# A nanobody against a PqqD family chaperone

A phenylalanine stands out from a helix of this target, a PqqD family peptide modification chaperone from a Pseudomonadota bacterium. The starting binder, a 113-residue nanobody, rested against that ring and reached across to a nearby group of acidic side chains. All structures and binding outcomes here are computed predictions, and none comes from an assay.

Target sequence: MEKMTVKISEDVFERLEEDNLKQAEEALAKGMFEVAENLGVLTLIKSGLMTQLNIMGYHIWNKIKESKTVPQLAEEISKDFEVPYETALEDVKVFLKDLIDSGFVIYE

Starting nanobody: EVQLVESGGGVVQPGGSLRLSCVASRITVSSSSMAWYRQTPGNQRDWLATITRRGYTFYADSVKGRFTVSRDNAKNTVYLQMNSLRPEDTALYYCRDDKNDYWGQGTLVTVSS

Predicted starting complex, target first:
């Protein structure tokens, strides 16, 4: 399971919330992390289901498009944000479980 | 009441290093995102670095690669290691609890010959 590649499901439609993304980026530049995390910047739509990702989820989502294993995602997040690998792994697993359960992400 | 007390400021030559400390009371530093800011006279406070509850670190472009934020939970302390200091780093440095919007009183860093 941990060695399996994850990818986005077929027929997932993406809508970038450009105003919210700009606001999230401006908030981060001012150190306002709670404000940035509470903004939905990417809307995902599949089979009548809709969900939104915040700026961190958007970052992980873009990495999934590159056909990566769960350990590879965690390694990249750990490097990108200078956080211990085990912490990144736990956070990536939680994120992926939510999207797999909702049908937006699959193992391949 | 929550108190954040910064220390470690001083006068240092360009290219030098300083380590700032922020000791917290009545709040656990690992239960909130903790941040460093700096301010020069007549200007807004500029965000520099944050360490989140989960230990993720973030830096402003102006200090990335030169400054490192960290924490010691046993001492309830957040640190800012500042390397390769420049005259434009001269400022009053503040520690902030991002979640609850508490600020310290600041510690002065002067980078001068």
């Amino acid at each position: 399971m941990e060695k399996m590649t994850v990818k986005i499901s077929e027929d997932v439609f993406e809508r970038l919330e450009e105003d919210n993304l700009k606001q999230a980026e401006e908030a981060l530049a001012k150190g306002m992390f709670e404000v940035a995390e509470n903004l939905g910047v990417l809307t995902l739509i599949k089979s009548g289901l809709m969900t939104q990702l915040n700026i961190m989820g958007y970052h992980i989502w873009n990495k999934i498009k590159e056909s990566k294993t769960v350990p590879q995602l965690a390694e990249e997040i750990s490097k990108d944000f200078e956080v211990p690998y085990e912490t990144a792994l736990e956070d990536v697993k939680v994120f992926l479980k939510d999207l797999i359960d909702s049908g937006f992400v699959i193992y391949e | 009441e929550v108190q954040l007390v910064e220390s470690g400021g001083g006068v240092v030559q360009p290219g030098g290093s300083l380590r700032l400390s922020c000791v917290a009371s009545r709040i656990t530093v690992s239960s909130s995102s903790m941040a460093w800011y700096r301010q020069t006279p007549g200007n807004q406070r500029d965000w520099l670095a944050t360490i989140t509850r989960r230990g993720y670190t973030f830096y402003a472009d102006s200090v990335k690669g030169r400054f490192t934020v960290s924490r010691d939970n046993a001492k309830n302390t957040v640190y800012l290691q500042m390397n390769s200091l420049r005259p434009e780093d001269t400022a009053l440095y503040y520690c902030r609890d991002d979640k609850n919007d508490y600020w310290g009183q600041g510690t002065l860093v002067t980078v001068s010959s």

Residues are numbered sequentially along each chain, without an antibody numbering scheme. The phenylalanine is target F33, and the acids include target E82, E90 and D91. In each round, a script mutated the best design so far, called the parent, and the variant was compared with it.

## The aromatic patch and its surroundings

In round 1, the F58G variant underperformed the parent in predicted binding. Binder F58, in CDR2, had packed against target F33 and F81, and with glycine there the complex could not be modelled with confidence. Glycine has no side chain to cover those rings and also loosens the backbone, either of which could explain the loss.

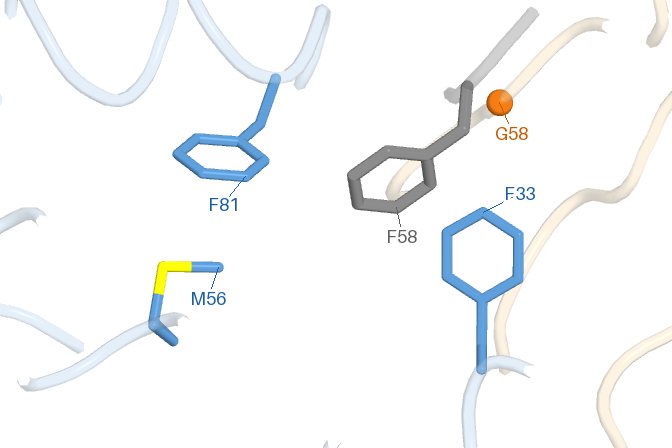
F58G near target F33, M56 and F81, with the old side chain in gray, the new one in orange and target residues in blue. The close-ups each come from a single predicted structure, whose polar contacts are dashed; the text counts only contacts that most of the models share.

R96E, in round 2, was expected to lower affinity. Binder R96 in CDR3 had only grazed target G31, and the variant had no reliable pose. So faint a contact explains little, though reversing a charge near an acidic target may have been unfavorable.

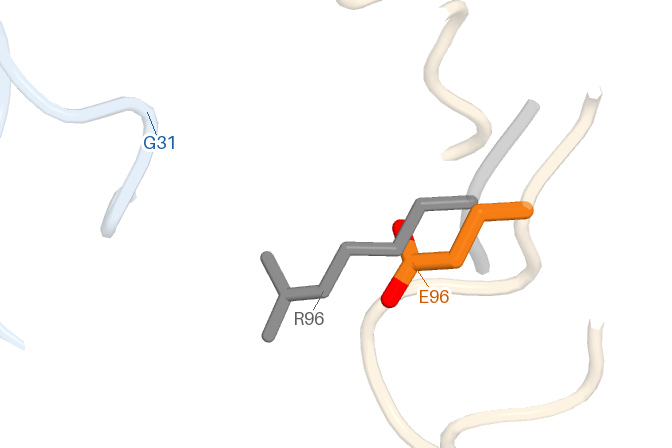
R96E beside target G31.

Following R54I in round 3, the target was predicted to be bound far more weakly. Binder R54 in CDR2 had lain against target T87 and formed salt bridges with E90 and D91. Isoleucine is short and uncharged, so it offers those carboxylates no partner, which probably explains why no convincing complex emerged.

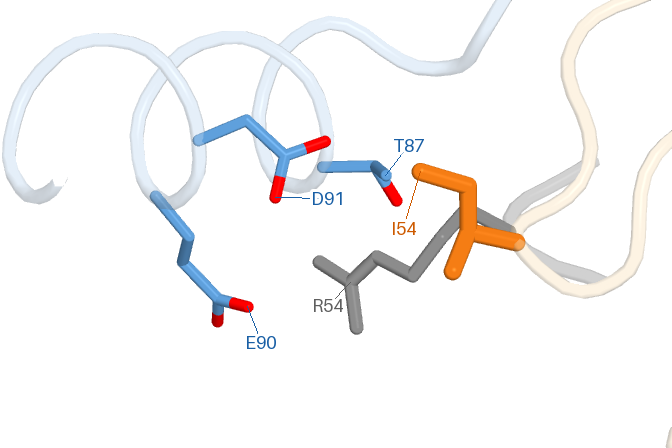
R54I laid onto the parent's pose, with target T87, E90 and D91.

## The surface around target D91

Given Y56N/D98E in round 4, the binder was predicted to bind far worse. Binder Y56 in CDR2 had packed on target I77, F81, V83 and D91 and hydrogen-bonded to D91, while binder D98 in CDR3 had brushed the target from G31 to E34. The variant's placement was uncertain. Asparagine lacks tyrosine's reach and broad nonpolar face, but this round could not divide the blame between the mutations.

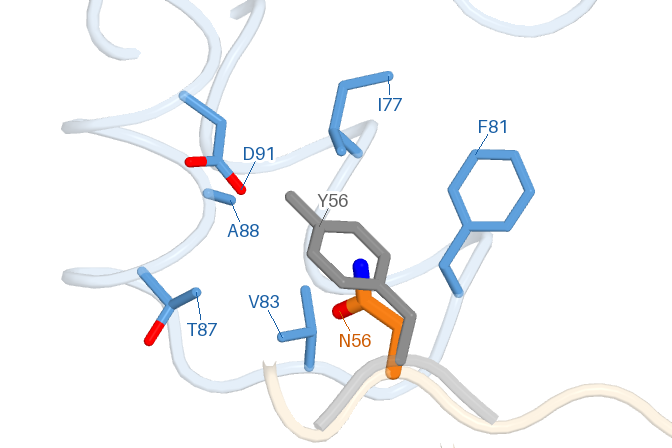
Y56N laid onto the parent's pose, among target I77, F81, V83, T87, A88 and D91.

Round 5 tested Y56I alone, and its modelled binding fell far below the parent's. No dependable pose remained. Isoleucine is nonpolar like target I77, F81 and V83, but it has neither a flat ring nor a hydroxyl to offer target D91. Hydrophobicity alone was apparently insufficient.

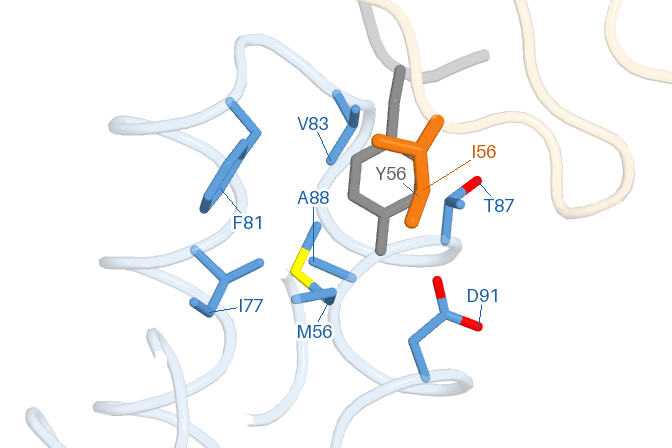
Y56I with target M56, I77, F81, V83, T87, A88 and D91.

R54K, in round 6, was expected to weaken binding, though less severely than R54I. Lysine kept the positive charge, yet the model no longer settled on an interface. Arginine's broad guanidinium group can donate hydrogen bonds in several directions, so it probably spans target E90 and D91 better than lysine's single amino group can.

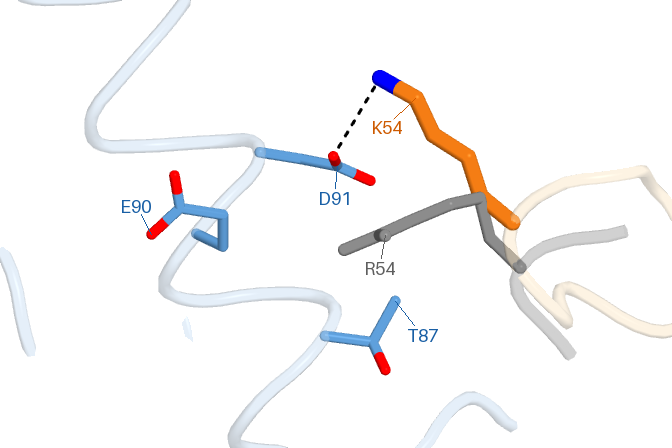
R54K facing target T87, E90 and D91.

After F58P in round 7, predicted binding was far poorer than the parent's. The packing on target F33 and F81 gave way to an uncertain pose. Proline has little reach, lacks a backbone NH and restricts the chain's shape. It may have distorted CDR2 right beside binder T57, whose backbone hydrogen-bonded to that of target F81.

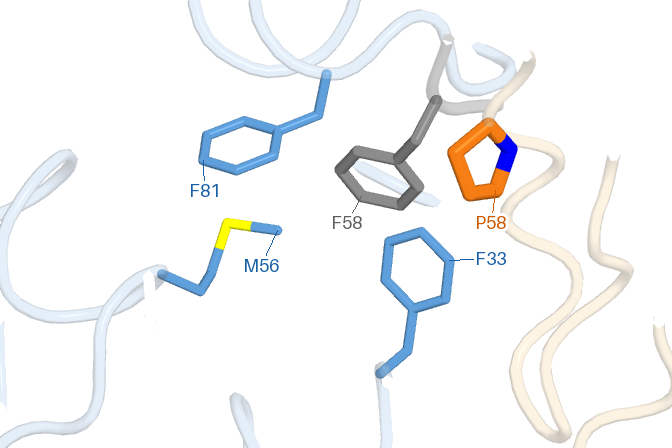
F58P near target F33, M56 and F81.

With Y56M in round 8, the nanobody was again predicted to bind far worse. The variant could not be placed reliably on the target. Methionine is long and flexible enough to follow a nonpolar surface, but it cannot reproduce tyrosine's hydrogen bond to target D91. Together with Y56I, this suggested that the site needs the ring, the hydroxyl or both.

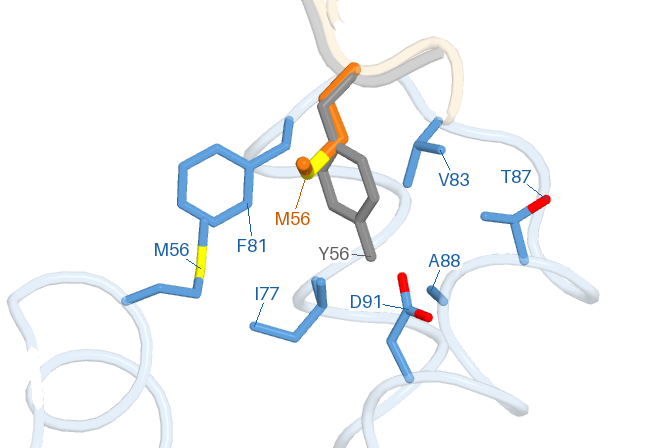
Y56M laid onto the parent's pose, with target M56, I77, F81, V83, T87, A88 and D91.

## CDR2 beside target F81 and E82

In round 9, the Y59L variant roughly matched the parent in computed binding, and the parent was kept. Binder Y59 had only skimmed target E82, and leucine made no lasting contact with the target. A salt bridge appeared elsewhere, between binder R53 and target E34, without a net benefit. This tyrosine seemed to contribute little.

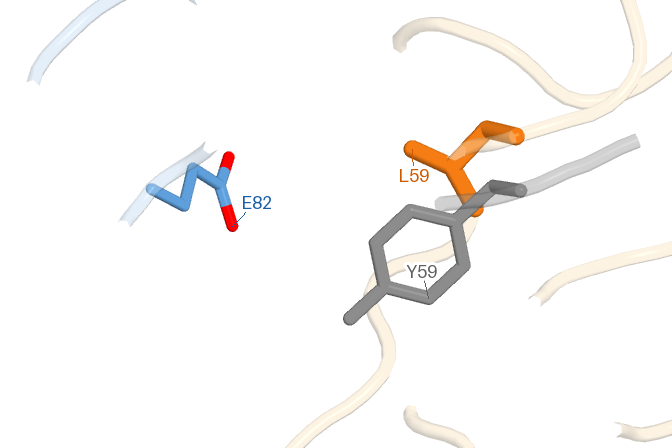
Y59L beside target E82.

F58M, in round 10, was expected to raise affinity, and the variant became the parent. Methionine packed on target F33 and F81, just as phenylalanine had. Elsewhere, binder Y37 in the framework gained a hydrogen bond to the backbone of target G31, and binder D98 settled against target M32, although this brought it near the like charge of target E34. Unlike glycine or proline, methionine retains a long nonpolar side chain, and its flexibility may have let the surrounding interface seat more closely.

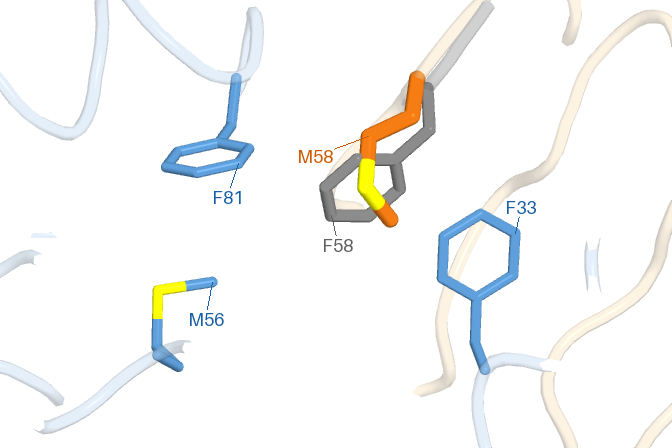
F58M with target F33, M56 and F81.

## Binder Y56 and the CDR3 contact

Following Y56I/D98E in round 11, the target was predicted to be bound far less well. In the new parent, binder Y56 also reached target M56. Binder D98 packed on target M32 and E34 and hydrogen-bonded to the backbone of F33 and E34. The double mutant had no trustworthy pose. Y56I had been very costly by itself on the earlier parent, so the effect of lengthening the aspartate remained unknown.

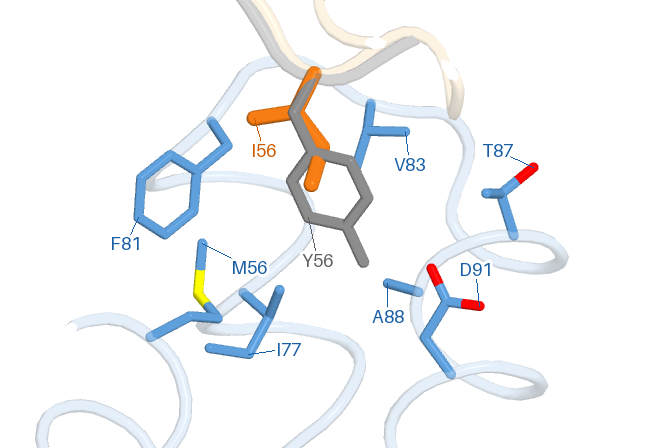
Y56I laid onto the parent's pose, among target M56, I77, F81, V83, T87, A88 and D91.

Given D98S alone in round 12, the binder was expected to bind far worse. Serine removed the close approach of negative charges between binder D98 and target E34, yet the predicted complex became unreliable. A carboxylate is a good acceptor for backbone NH groups, and serine is probably too short and too weak an acceptor to hold the backbone of target F33 and E34 in the same way. Those hydrogen bonds seem to have outweighed the repulsion.

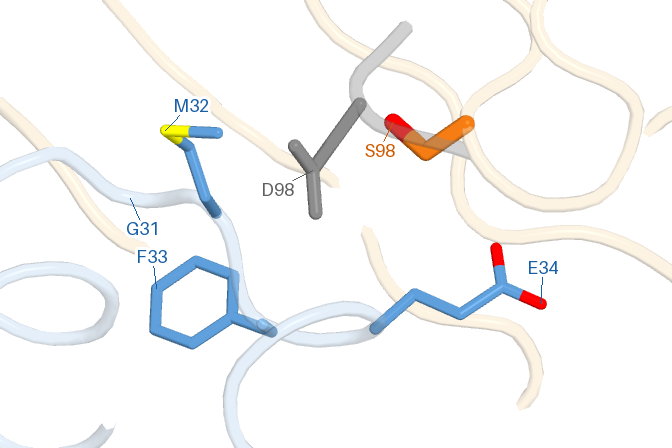
D98S next to target G31, M32, F33 and E34.

## The edge at target E82

In round 13, the Y59I variant's predicted binding paralleled the parent's, and it was not carried forward. Like leucine, isoleucine gave up the faint contact with target E82 and found no steady replacement. Binder R54 picked up packing on target T87 and binder D98 on target F33, while binder K99 lost its packing on target E34. A nonpolar side chain at position 59 apparently had little to offer the nearby acid.

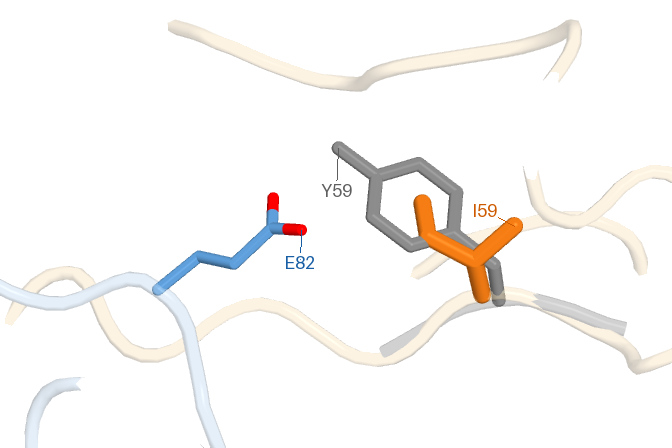
Y59I beside target E82.

T57L/Y59R, in round 14, was expected to improve affinity, and both mutations passed into the next parent. Binder T57 had been making a backbone-to-backbone hydrogen bond with target F81, plus a side-chain bond to the same residue's backbone. Leucine kept the former, dropped the latter and packed on target E82. Binder R59 formed a salt bridge with E82, which tyrosine had hardly reached. Pairing the glutamate's charge while covering its carbon stem makes chemical sense, but neither mutation was tested alone, so the gain belonged to the pair.

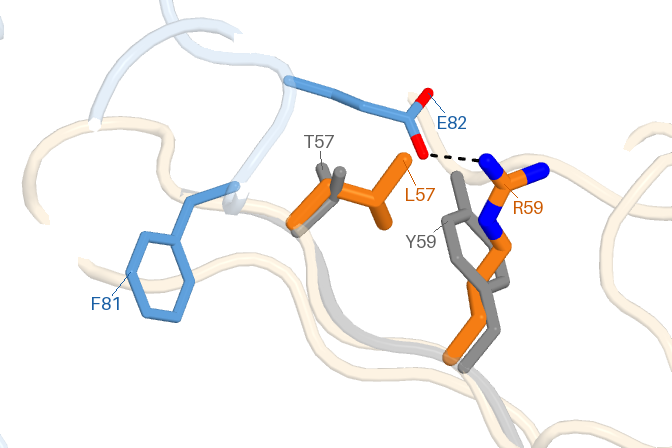
T57L/Y59R with target F81 and E82.

## The patch around target F33

After T50F in round 15, the target was predicted to be bound better, and this variant took over as parent. Binder T50 in CDR2 had packed on target F33 at the start, but by now it had only a glancing contact with G31. Phenylalanine reached target L28, G31 and F33. Binder S33 in CDR1 also came to rest on target F33, while binder M58 lost touch with it. The larger ring probably filled nonpolar space that threonine had left open.

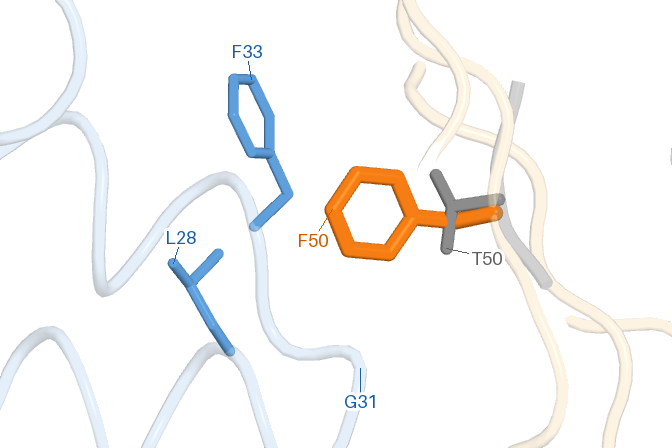
F50 replacing T50 near target L28, G31 and F33.

With M58F in round 16, the nanobody was expected to bind about as well as before, so methionine stayed. Binder M58 had packed on target L28 and F81, and the restored phenylalanine added target F33 and M56 without a predicted benefit. Methionine's advantage in round 10 thus seemed to depend on its surroundings. With F50 now covering target F33, either large nonpolar residue may have been enough at position 58.

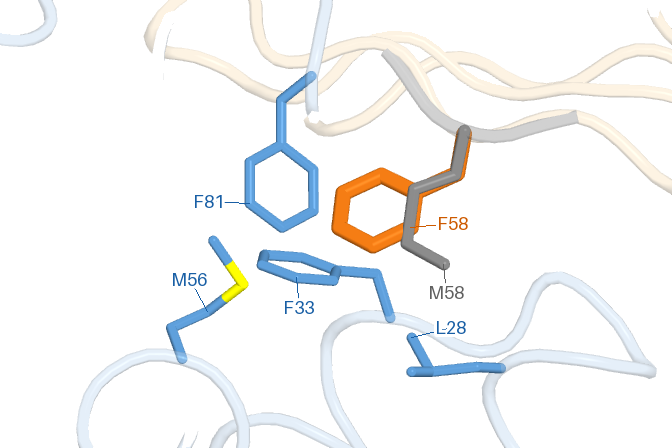
M58F among target L28, F33, M56 and F81.

## The CDR2 backbone and the charged contacts

In round 17, the L57K variant was on a par with the parent in modelled binding, and leucine was retained. Lysine preserved both the backbone hydrogen bond with target F81 and the packing on target E82, but formed no salt bridge. Its carbon chain could apparently stand in for leucine, while its charge added nothing evident.

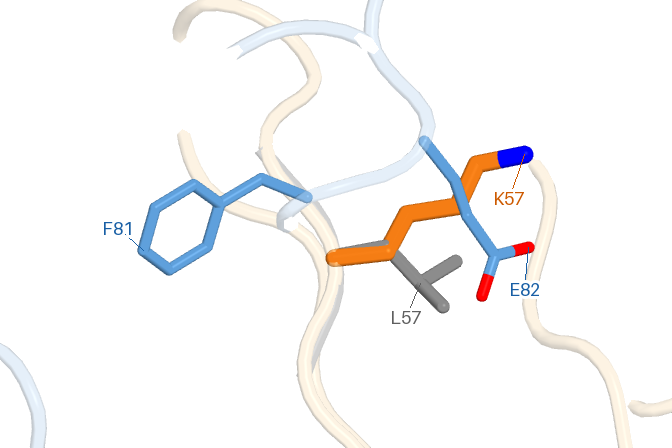
L57K beside target F81 and E82.

G55N/L57D, in round 18, was expected to reduce affinity sharply. Binder G55 had lightly touched target F81, E82 and V83, with binder L57 resting on E82, and the variant had no well-defined pose. Aspartate would put a negative charge beside that glutamate, while asparagine might crowd the CDR2 turn. Either or both could have been responsible.

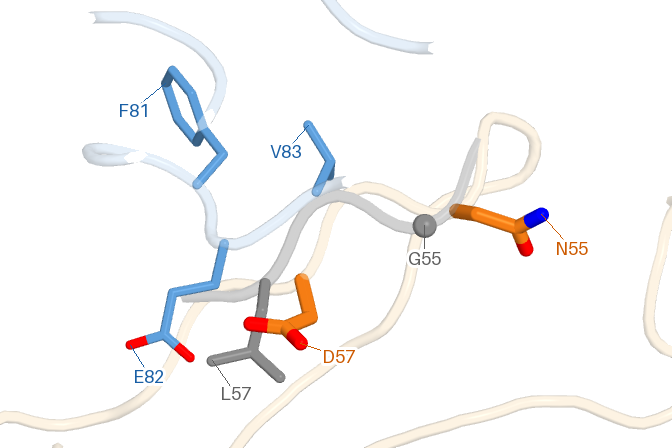
G55N/L57D with target F81, E82 and V83.

Following R54E/D98W in round 19, the target was predicted to be bound far worse. The model could not place the variant with any certainty. Glutamate at binder position 54 would repel target E90 and D91, which arginine had bridged. Tryptophan at binder position 98 is bulky and has no carboxylate for the backbone of target F33 and E34. Both positions had been sensitive to single mutations, and their shares here could not be separated.

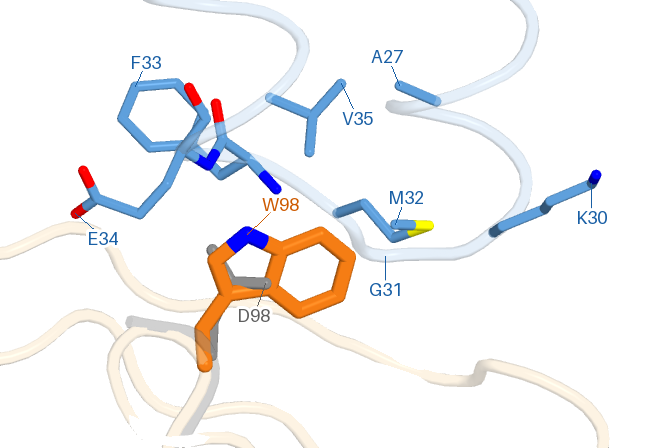
D98W laid onto the parent's pose, with target A27, K30, G31, M32, F33, E34 and V35.

## The whole interface

The best design was the parent from round 15, carrying T50F/T57L/F58M/Y59R. It was predicted to bind far better than the starting nanobody, with a confidently modelled interface.

Final nanobody: EVQLVESGGGVVQPGGSLRLSCVASRITVSSSSMAWYRQTPGNQRDWLAFITRRGYLMRADSVKGRFTVSRDNAKNTVYLQMNSLRPEDTALYYCRDDKNDYWGQGTLVTVSS

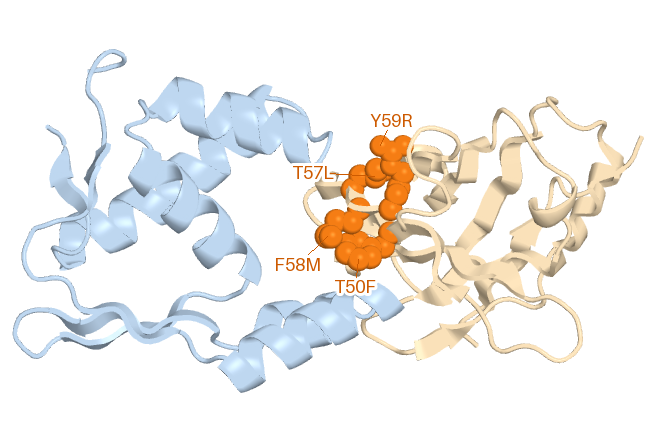
The final complex, with the target in pale blue, the binder in pale orange and side chains that differ from the start as orange spheres.

The predictions favor a binder that covers the target's nonpolar patch at L28, F33 and F81 and gives the surrounding acids suitable partners. On the binder, that meant phenylalanine at 50 and methionine or phenylalanine at 58. Framework Y37 and W47, neither of them varied, supported this patch along the target's L28 to G31 stretch.

The firmest predicted preferences were for binder R54 against target E90 and D91, binder Y56 across target I77, F81 and V83 with its hydrogen bond to D91, and binder D98 on the backbone of target F33 and E34. At target E82, the models favored binder R59 together with L57, where lysine served about equally well and the backbone hydrogen bond to target F81 persisted.

The predictions argue against glycine or proline at binder position 58, aliphatic replacements for Y56, glutamate at 96 and even lysine at 54. Acids at 54 or 57 looked unpromising too, though they were tested only alongside other mutations. Binder D98 appeared worth keeping despite the like charge beside it.